Engineer: A lone arginine stands out among the glycines, aromatics and other residues of this site. The target is a ricin B lectin domain-containing protein from a Frankia species, and the design is a 92-residue minibinder.

Target: MVNYVTGECLDSNGDGKIYTMDCNGGSYQVWRTSGSGTVVLTDAGTGLCLDSDGAGSAYTRTCNSGSTQQWRVSTQSDASKMFVNVASGRCLSTNATSYVFAGICISGGGGTYERWW

Starting binder: SQEAKDIAFAAKKLPIIQRLMKKHGMPFDTGKFHELAEKLTKKENIEALRELGYDADDSLNEEVFRGDLFRIMEAFRPTIERLVALERKANQ

Predicted complex (target, then binder):
Amino acid sequence: MVNYVTGECLDSNGDGKIYTMDCNGGSYQVWRTSGSGTVVLTDAGTGLCLDSDGAGSAYTRTCNSGSTQQWRVSTQSDASKMFVNVASGRCLSTNATSYVFAGICISGGGGTYERWW
Amino acid sequence: SQEAKDIAFAAKKLPIIQRLMKKHGMPFDTGKFHELAEKLTKKENIEALRELGYDADDSLNEEVFRGDLFRIMEAFRPTIERLVALERKANQ
Repeated sequence: MVNYVTGECLDSNGDGKIYTMDCNGGSYQVWRTSGSGTVVLTDAGTGLCLDSDGAGSAYTRTCNSGSTQQWRVSTQSDASKMFVNVASGRCLSTNATSYVFAGICISGGGGTYERWW
Repeated sequence: SQEAKDIAFAAKKLPIIQRLMKKHGMPFDTGKFHELAEKLTKKENIEALRELGYDADDSLNEEVFRGDLFRIMEAFRPTIERLVALERKANQ
């Protein structure tokens, strides 16, 4: 998963931390999707699932089938994707410092930090 | 259209941004937009963040909140710059 604005890849580690960094082709940057329209995102390197809380902190955790680990995929007209957390309604986002969080979804914002490839 | 959606979102936020720039002694100028964003991400400016529409509750995460402000300001910077240029021409 590559961020639309930064060009950095979503990465995670065995401690459940999530961030973006330079794309390296490694398994910690390979995210498996399961489902259709609403998905679970699993890091291939750790086996952990993308998760978030109601305050917008994002991390990976042991997969649990809960709505905090379910993400609604919204495909944009240019084929980039937004990932809306089912529990919170927040969008998977980054910023200029490689920090990853679930932020407010910015409708209509072209080139925003919540779009991914 | 995506530009129309961007303009509508910016028009909703723009009066708040202008008021905050005036409150902090900044003339309305898109070159000052980053200065406002950085000024507002300091903890002493939480009240200004609330005026921008980020109401705090017991679940407020300051780092997420600052990230959202940054994303809003960067996402709509080109649209806001265009609106400012049009306003200047209309006032000639």

Analyst: That arginine is the target's R90. Every structure and binding effect here is computed, not measured. Each variant is compared with the reference, the best design so far. The starting binder has no reliable pose on the target.

Engineer: What does V64I+F70W do in the binder's helix 4?

Analyst: Predicted affinity falls. Both edits enlarge hydrophobic side chains, but with no trustworthy pose before or after, I cannot point to a clash.

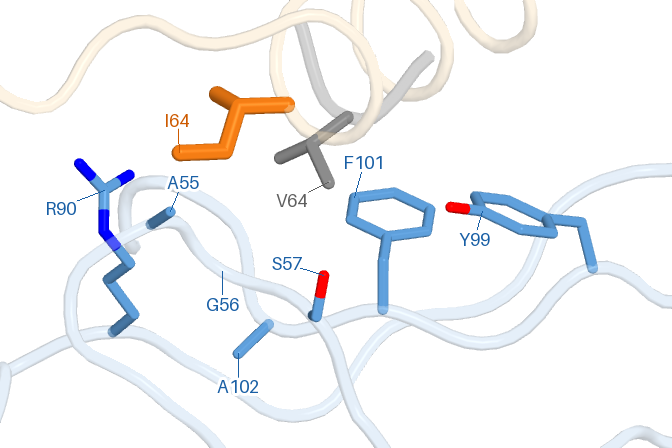
V64I near target G56, R90 and F101, with the old side chain gray, the new one orange and target residues blue. Only one of the repeated predictions is pictured each time, with dashes for its possible hydrogen bonds; a bond that most other predictions lack is treated as absent in the text.

Engineer: And E63V+R71N, on the same helix?

Analyst: The pair is predicted to be deleterious. It removes an acid and a base, and the binder's placement stays too uncertain to say which matters.

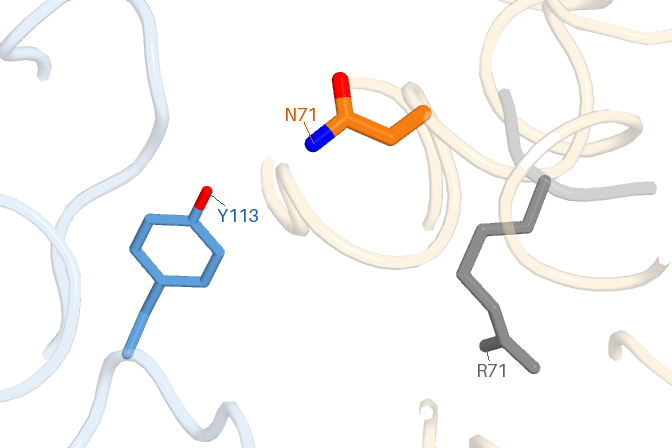
R71N with target Y113, the old binder laid onto the new pose.

Engineer: What about D68S alone?

Analyst: It is predicted to be harmful. Serine is shorter and uncharged. The comparison favors aspartate here, though neither model places it dependably.

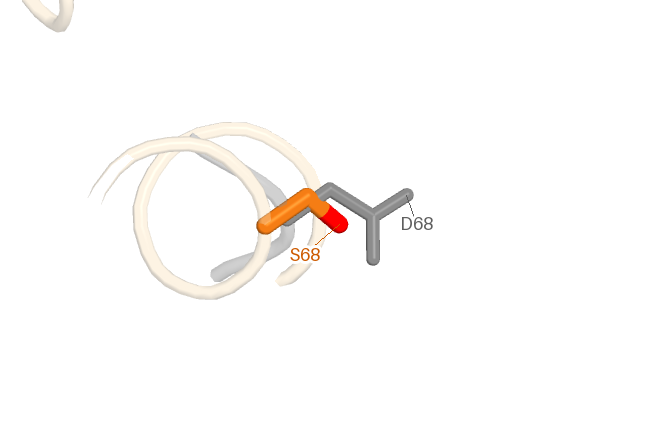
D68S, with the old binder laid onto the new pose and no target residue near enough to draw.

Engineer: Suppose both positions turn aromatic, with D68F+R71F?

Analyst: Predicted affinity drops. Rings replace opposite charges on neighboring turns of the helix, and no convincing complex emerges.

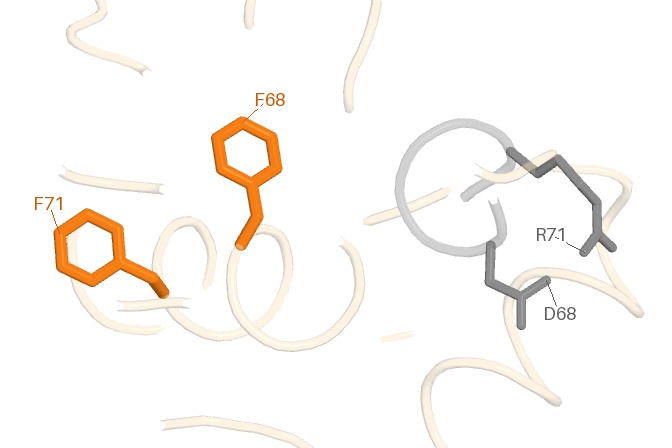
D68F+R71F, with the old binder overlaid on the new pose and no target residue in drawing range.

Engineer: How does D68V+F76Y fare?

Analyst: This variant is predicted to be deleterious too. Position 68 loses its charge and the ring at 76 gains a hydroxyl, but the docking remains unresolved.

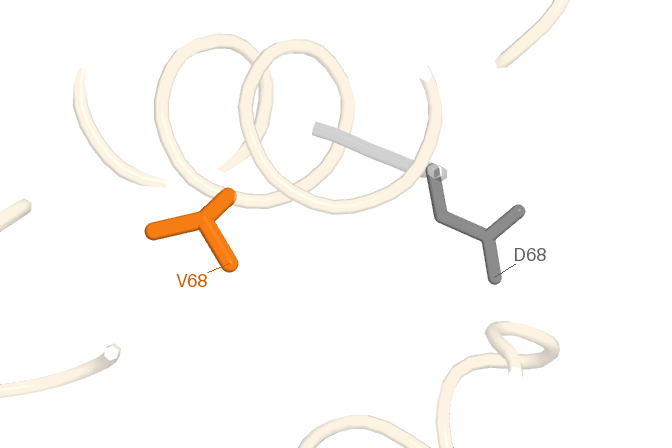
D68V, with the old binder superposed on the new pose and no target residue close enough to show.

Engineer: And Q2K+R71M?

Analyst: Again, predicted affinity falls. Helix 1 gains a positive charge and helix 4 loses one, with no credible pose to explain the result. The starting binder is still the reference.

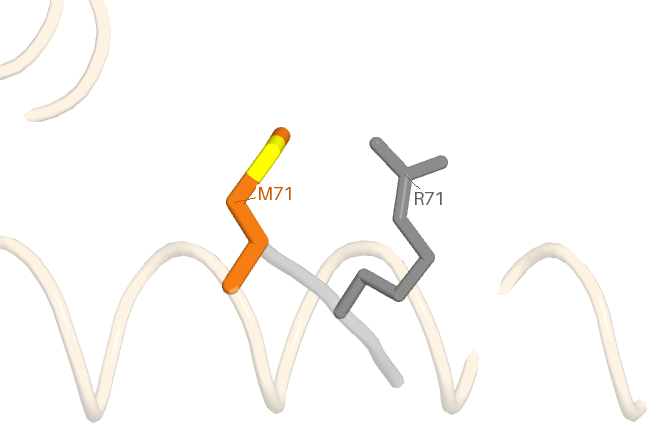
R71M, with the old binder laid onto the new pose and no target residue near enough to draw.

Engineer: What happens with H34W+N45L, in helices 2 and 3?

Analyst: Predicted affinity rises sharply, and the binder takes up a well-defined pose. Its W34 lies against target N95, A96 and T97, while its L45 makes no persistent contact. The broad indole plausibly covers that patch better than histidine could, and leucine may stabilize helix 3. The edits come together, so neither earns the credit alone. Both enter the reference.

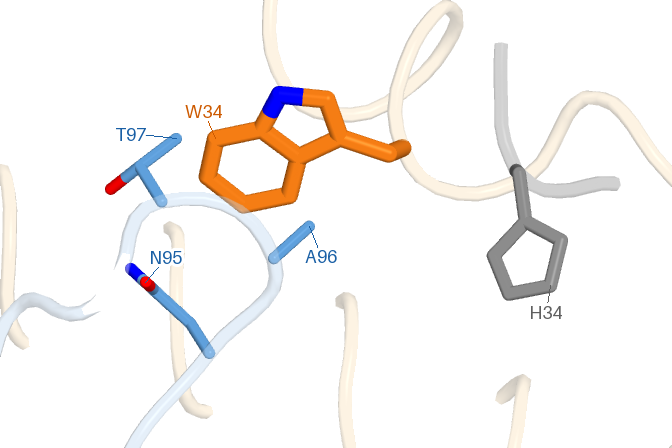
H34W beside target N95, A96 and T97, the old binder laid onto the new pose.

Engineer: What does D6N do in helix 1?

Analyst: It is predicted to be neutral. Binder D6 rests on target G108 and hydrogen-bonds to the backbone of G109. Asparagine keeps the bond but loses the packing, and elsewhere binder L60 picks up contact with target R90. A backbone bond needs no charge, which may be why the amide serves. The reference keeps D6.

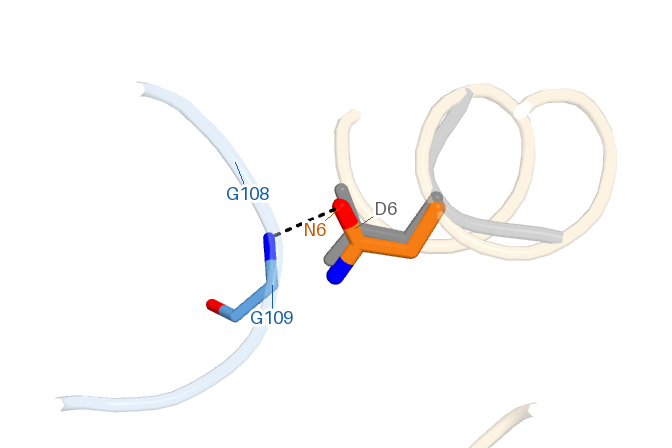
D6N next to target G108 and G109.

Engineer: And F65L+V84I, both in helix 4?

Analyst: Together they are predicted to be beneficial. Neither position holds a steady contact with the target, before or after, though binder L60 now packs against target R90. That contact also appears with the neutral D6N, so it is a weak explanation. These hydrophobic swaps may instead improve the binder's own packing. Both are carried forward.

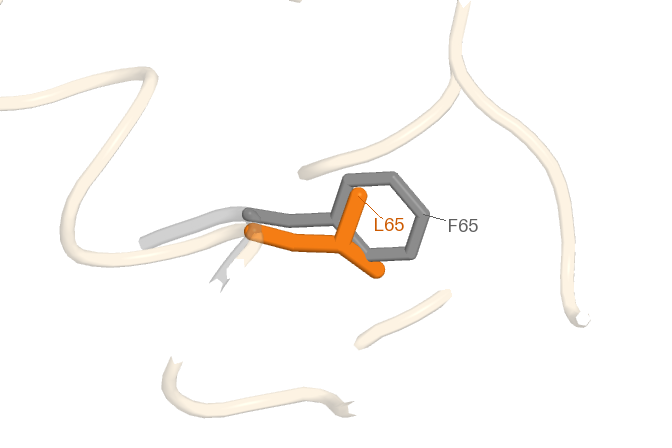
F65L, with no target residue close enough to draw.

Engineer: Back at position 6, what about D6T?

Analyst: Predicted affinity holds level. Threonine gives up the hydrogen bond to target G109 and finds no lasting replacement. Taken with D6N, this suggests the bond contributes little. D6 stays.

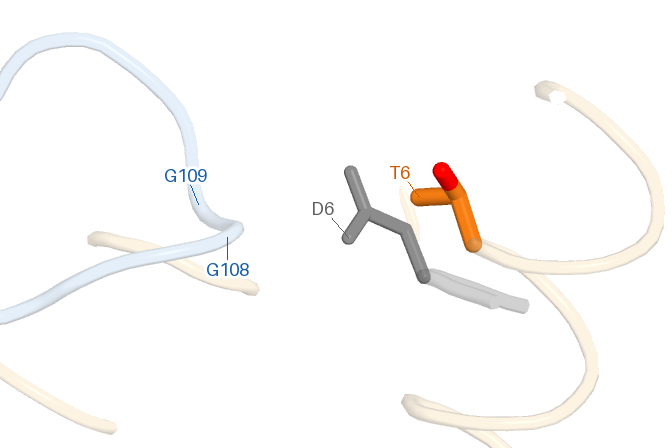
D6T alongside target G108 and G109.

Engineer: What of D29S, in a binder loop?

Analyst: The edit is predicted to be harmless. Neither aspartate nor serine engages the target consistently, so the charge seems unimportant there. It is not adopted.

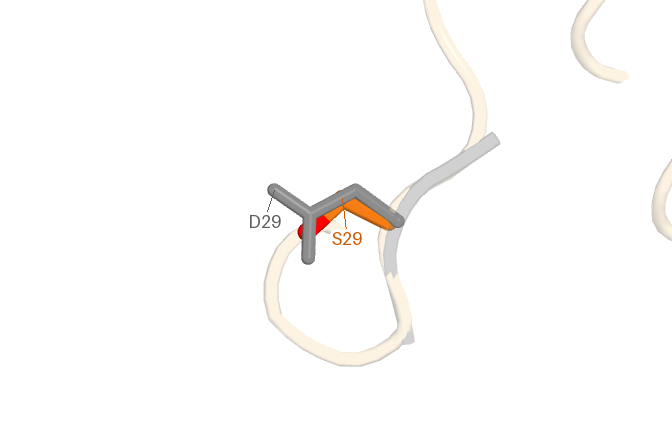
D29S, with no target residue within drawing range.

Engineer: How does R71V+F76L compare?

Analyst: Predicted affinity is essentially unchanged. Binder R71 lies across target S93, F101, I106, Y113 and E114, hydrogen-bonds to the I104 backbone and forms a salt bridge with E114. Valine retains only the packing on Y113 and E114. Binder F76 covers target G108 and G109, a contact leucine does not sustain. Binder A75 gains packing on G110 but loses its backbone bond there and its contact with I106, and binder D6 loses its bond to G109.

The contacts do not explain why so much loss costs so little. Exposed polar bonds compete with water, so they may be worth less than they look. The reference retains R71 and F76.

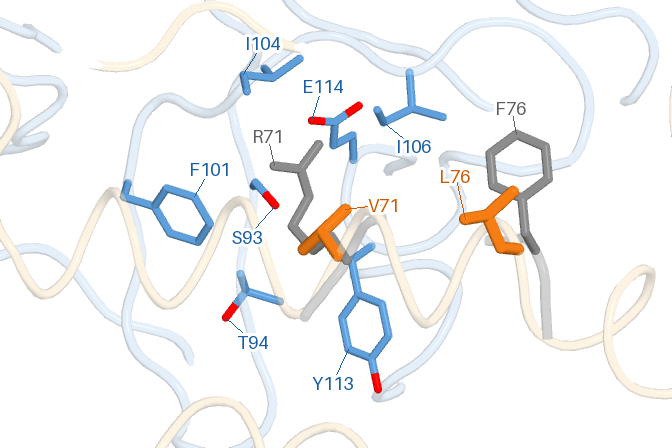
R71V+F76L with target S93, F101, I104, I106, Y113 and E114.

Engineer: And D68M+F70S?

Analyst: Predicted affinity falls steeply, and the pose becomes unreliable. In the reference, binder D68 forms a salt bridge with target R90, packs on G103 and I104, and hydrogen-bonds to the I104 backbone. Binder F70 sits against target N95, A96 and Y113. Methionine cannot stand in for the carboxylate, and serine lacks the ring's surface. Either loss could be responsible, and neither edit is kept.

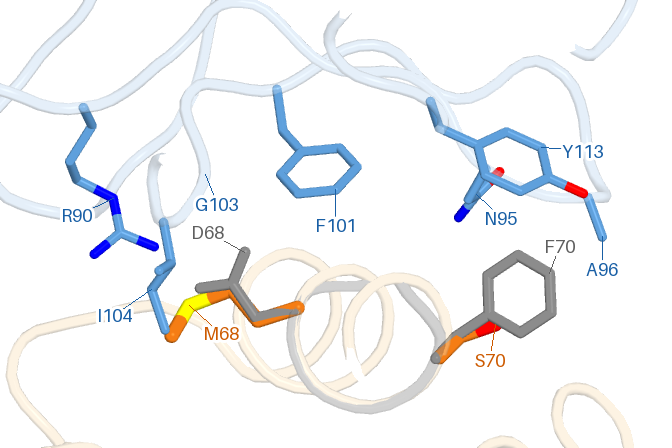
D68M+F70S laid onto the earlier design's pose, with target R90, N95, A96, I104 and Y113.

Engineer: What about L60Q+N61K, in the loop before helix 4?

Analyst: The pair is predicted to be neutral. Binder L60 packs against target A55 and R90, which glutamine only grazes. Lysine loses N61's hydrogen bond to target S57 but preserves the backbone-to-backbone bond with A55. That bond needs no particular side chain, which may explain the tolerance. The reference is unchanged.

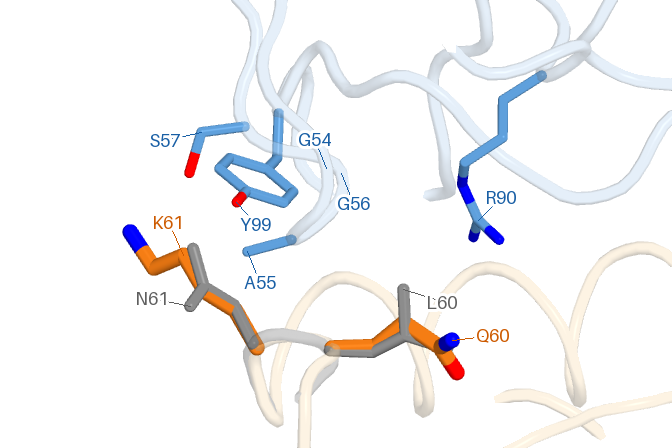
L60Q+N61K near target A55, S57 and R90.

Engineer: What does K13L do in helix 1?

Analyst: It is predicted to be helpful. Neither side chain stays in touch with the target, so contacts offer no explanation. Leucine suits helices and might firm up the fold, but that is an inference. L13 joins the reference.

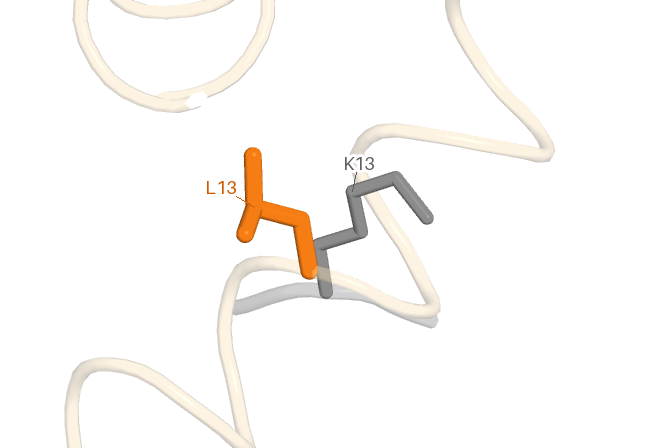
K13L, with no target residue near enough to show.

Engineer: And D68I+F76T?

Analyst: This variant is predicted to be severely deleterious, and no dependable pose survives. Isoleucine cannot reproduce binder D68's bonds to target R90 and the I104 backbone, and threonine offers less surface for G108 and G109 than F76 does. The F76 contact also disappears in the neutral R71V+F76L, so I suspect position 68, although this pair cannot isolate it. Both edits are dropped.

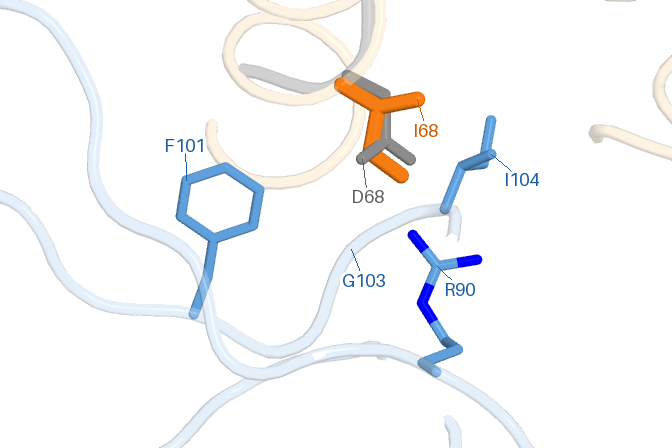
D68I laid onto the earlier design's pose, with target R90, F101, G103 and I104.

Engineer: Which design is best overall?

Analyst: The one carrying K13L+H34W+N45L+F65L+V84I. Its predicted affinity is far above that of the start, and its modelled interface is confident.

Final binder: SQEAKDIAFAAKLLPIIQRLMKKHGMPFDTGKFWELAEKLTKKELIEALRELGYDADDSLNEEVLRGDLFRIMEAFRPTIERLIALERKANQ

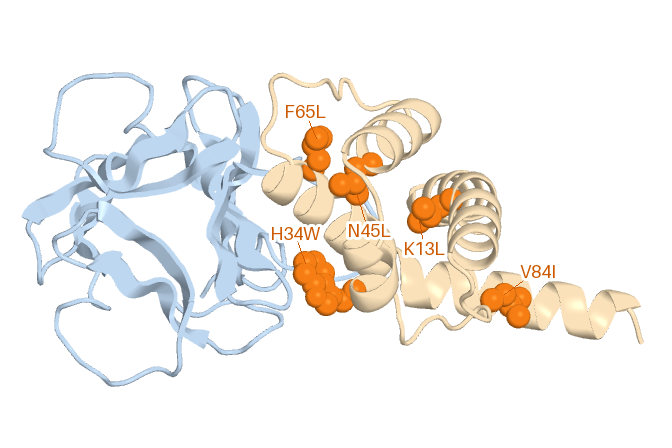
The final complex, with the target pale blue, the binder pale orange and side chains that differ from the start as orange spheres.

Engineer: So what does this target want from a binder?

Analyst: The predictions favor a helix laid across its strands and glycine-rich loop, with aspartate at binder position 68 meeting target R90 and the I104 backbone. Every variant replacing that aspartate fares worse, though only D68S changes it alone. The predictions also favor aromatic cover for the target's N95 and A96, supplied by binder W34 and F70, although neither is tested singly. Binder V64 adds compact hydrophobic packing on target G56 and F101.

Binder R71 and F76 touch the target but tolerate joint replacement by valine and leucine once the pose is established, and positions 6, 29, 60 and 61 accept the swaps tried. Away from the interface, the models prefer leucine at 13 and the combination containing L45, L65 and I84. They argue against removing the carboxylate at 68, especially while also putting a small polar residue in place of the ring at 70 or 76.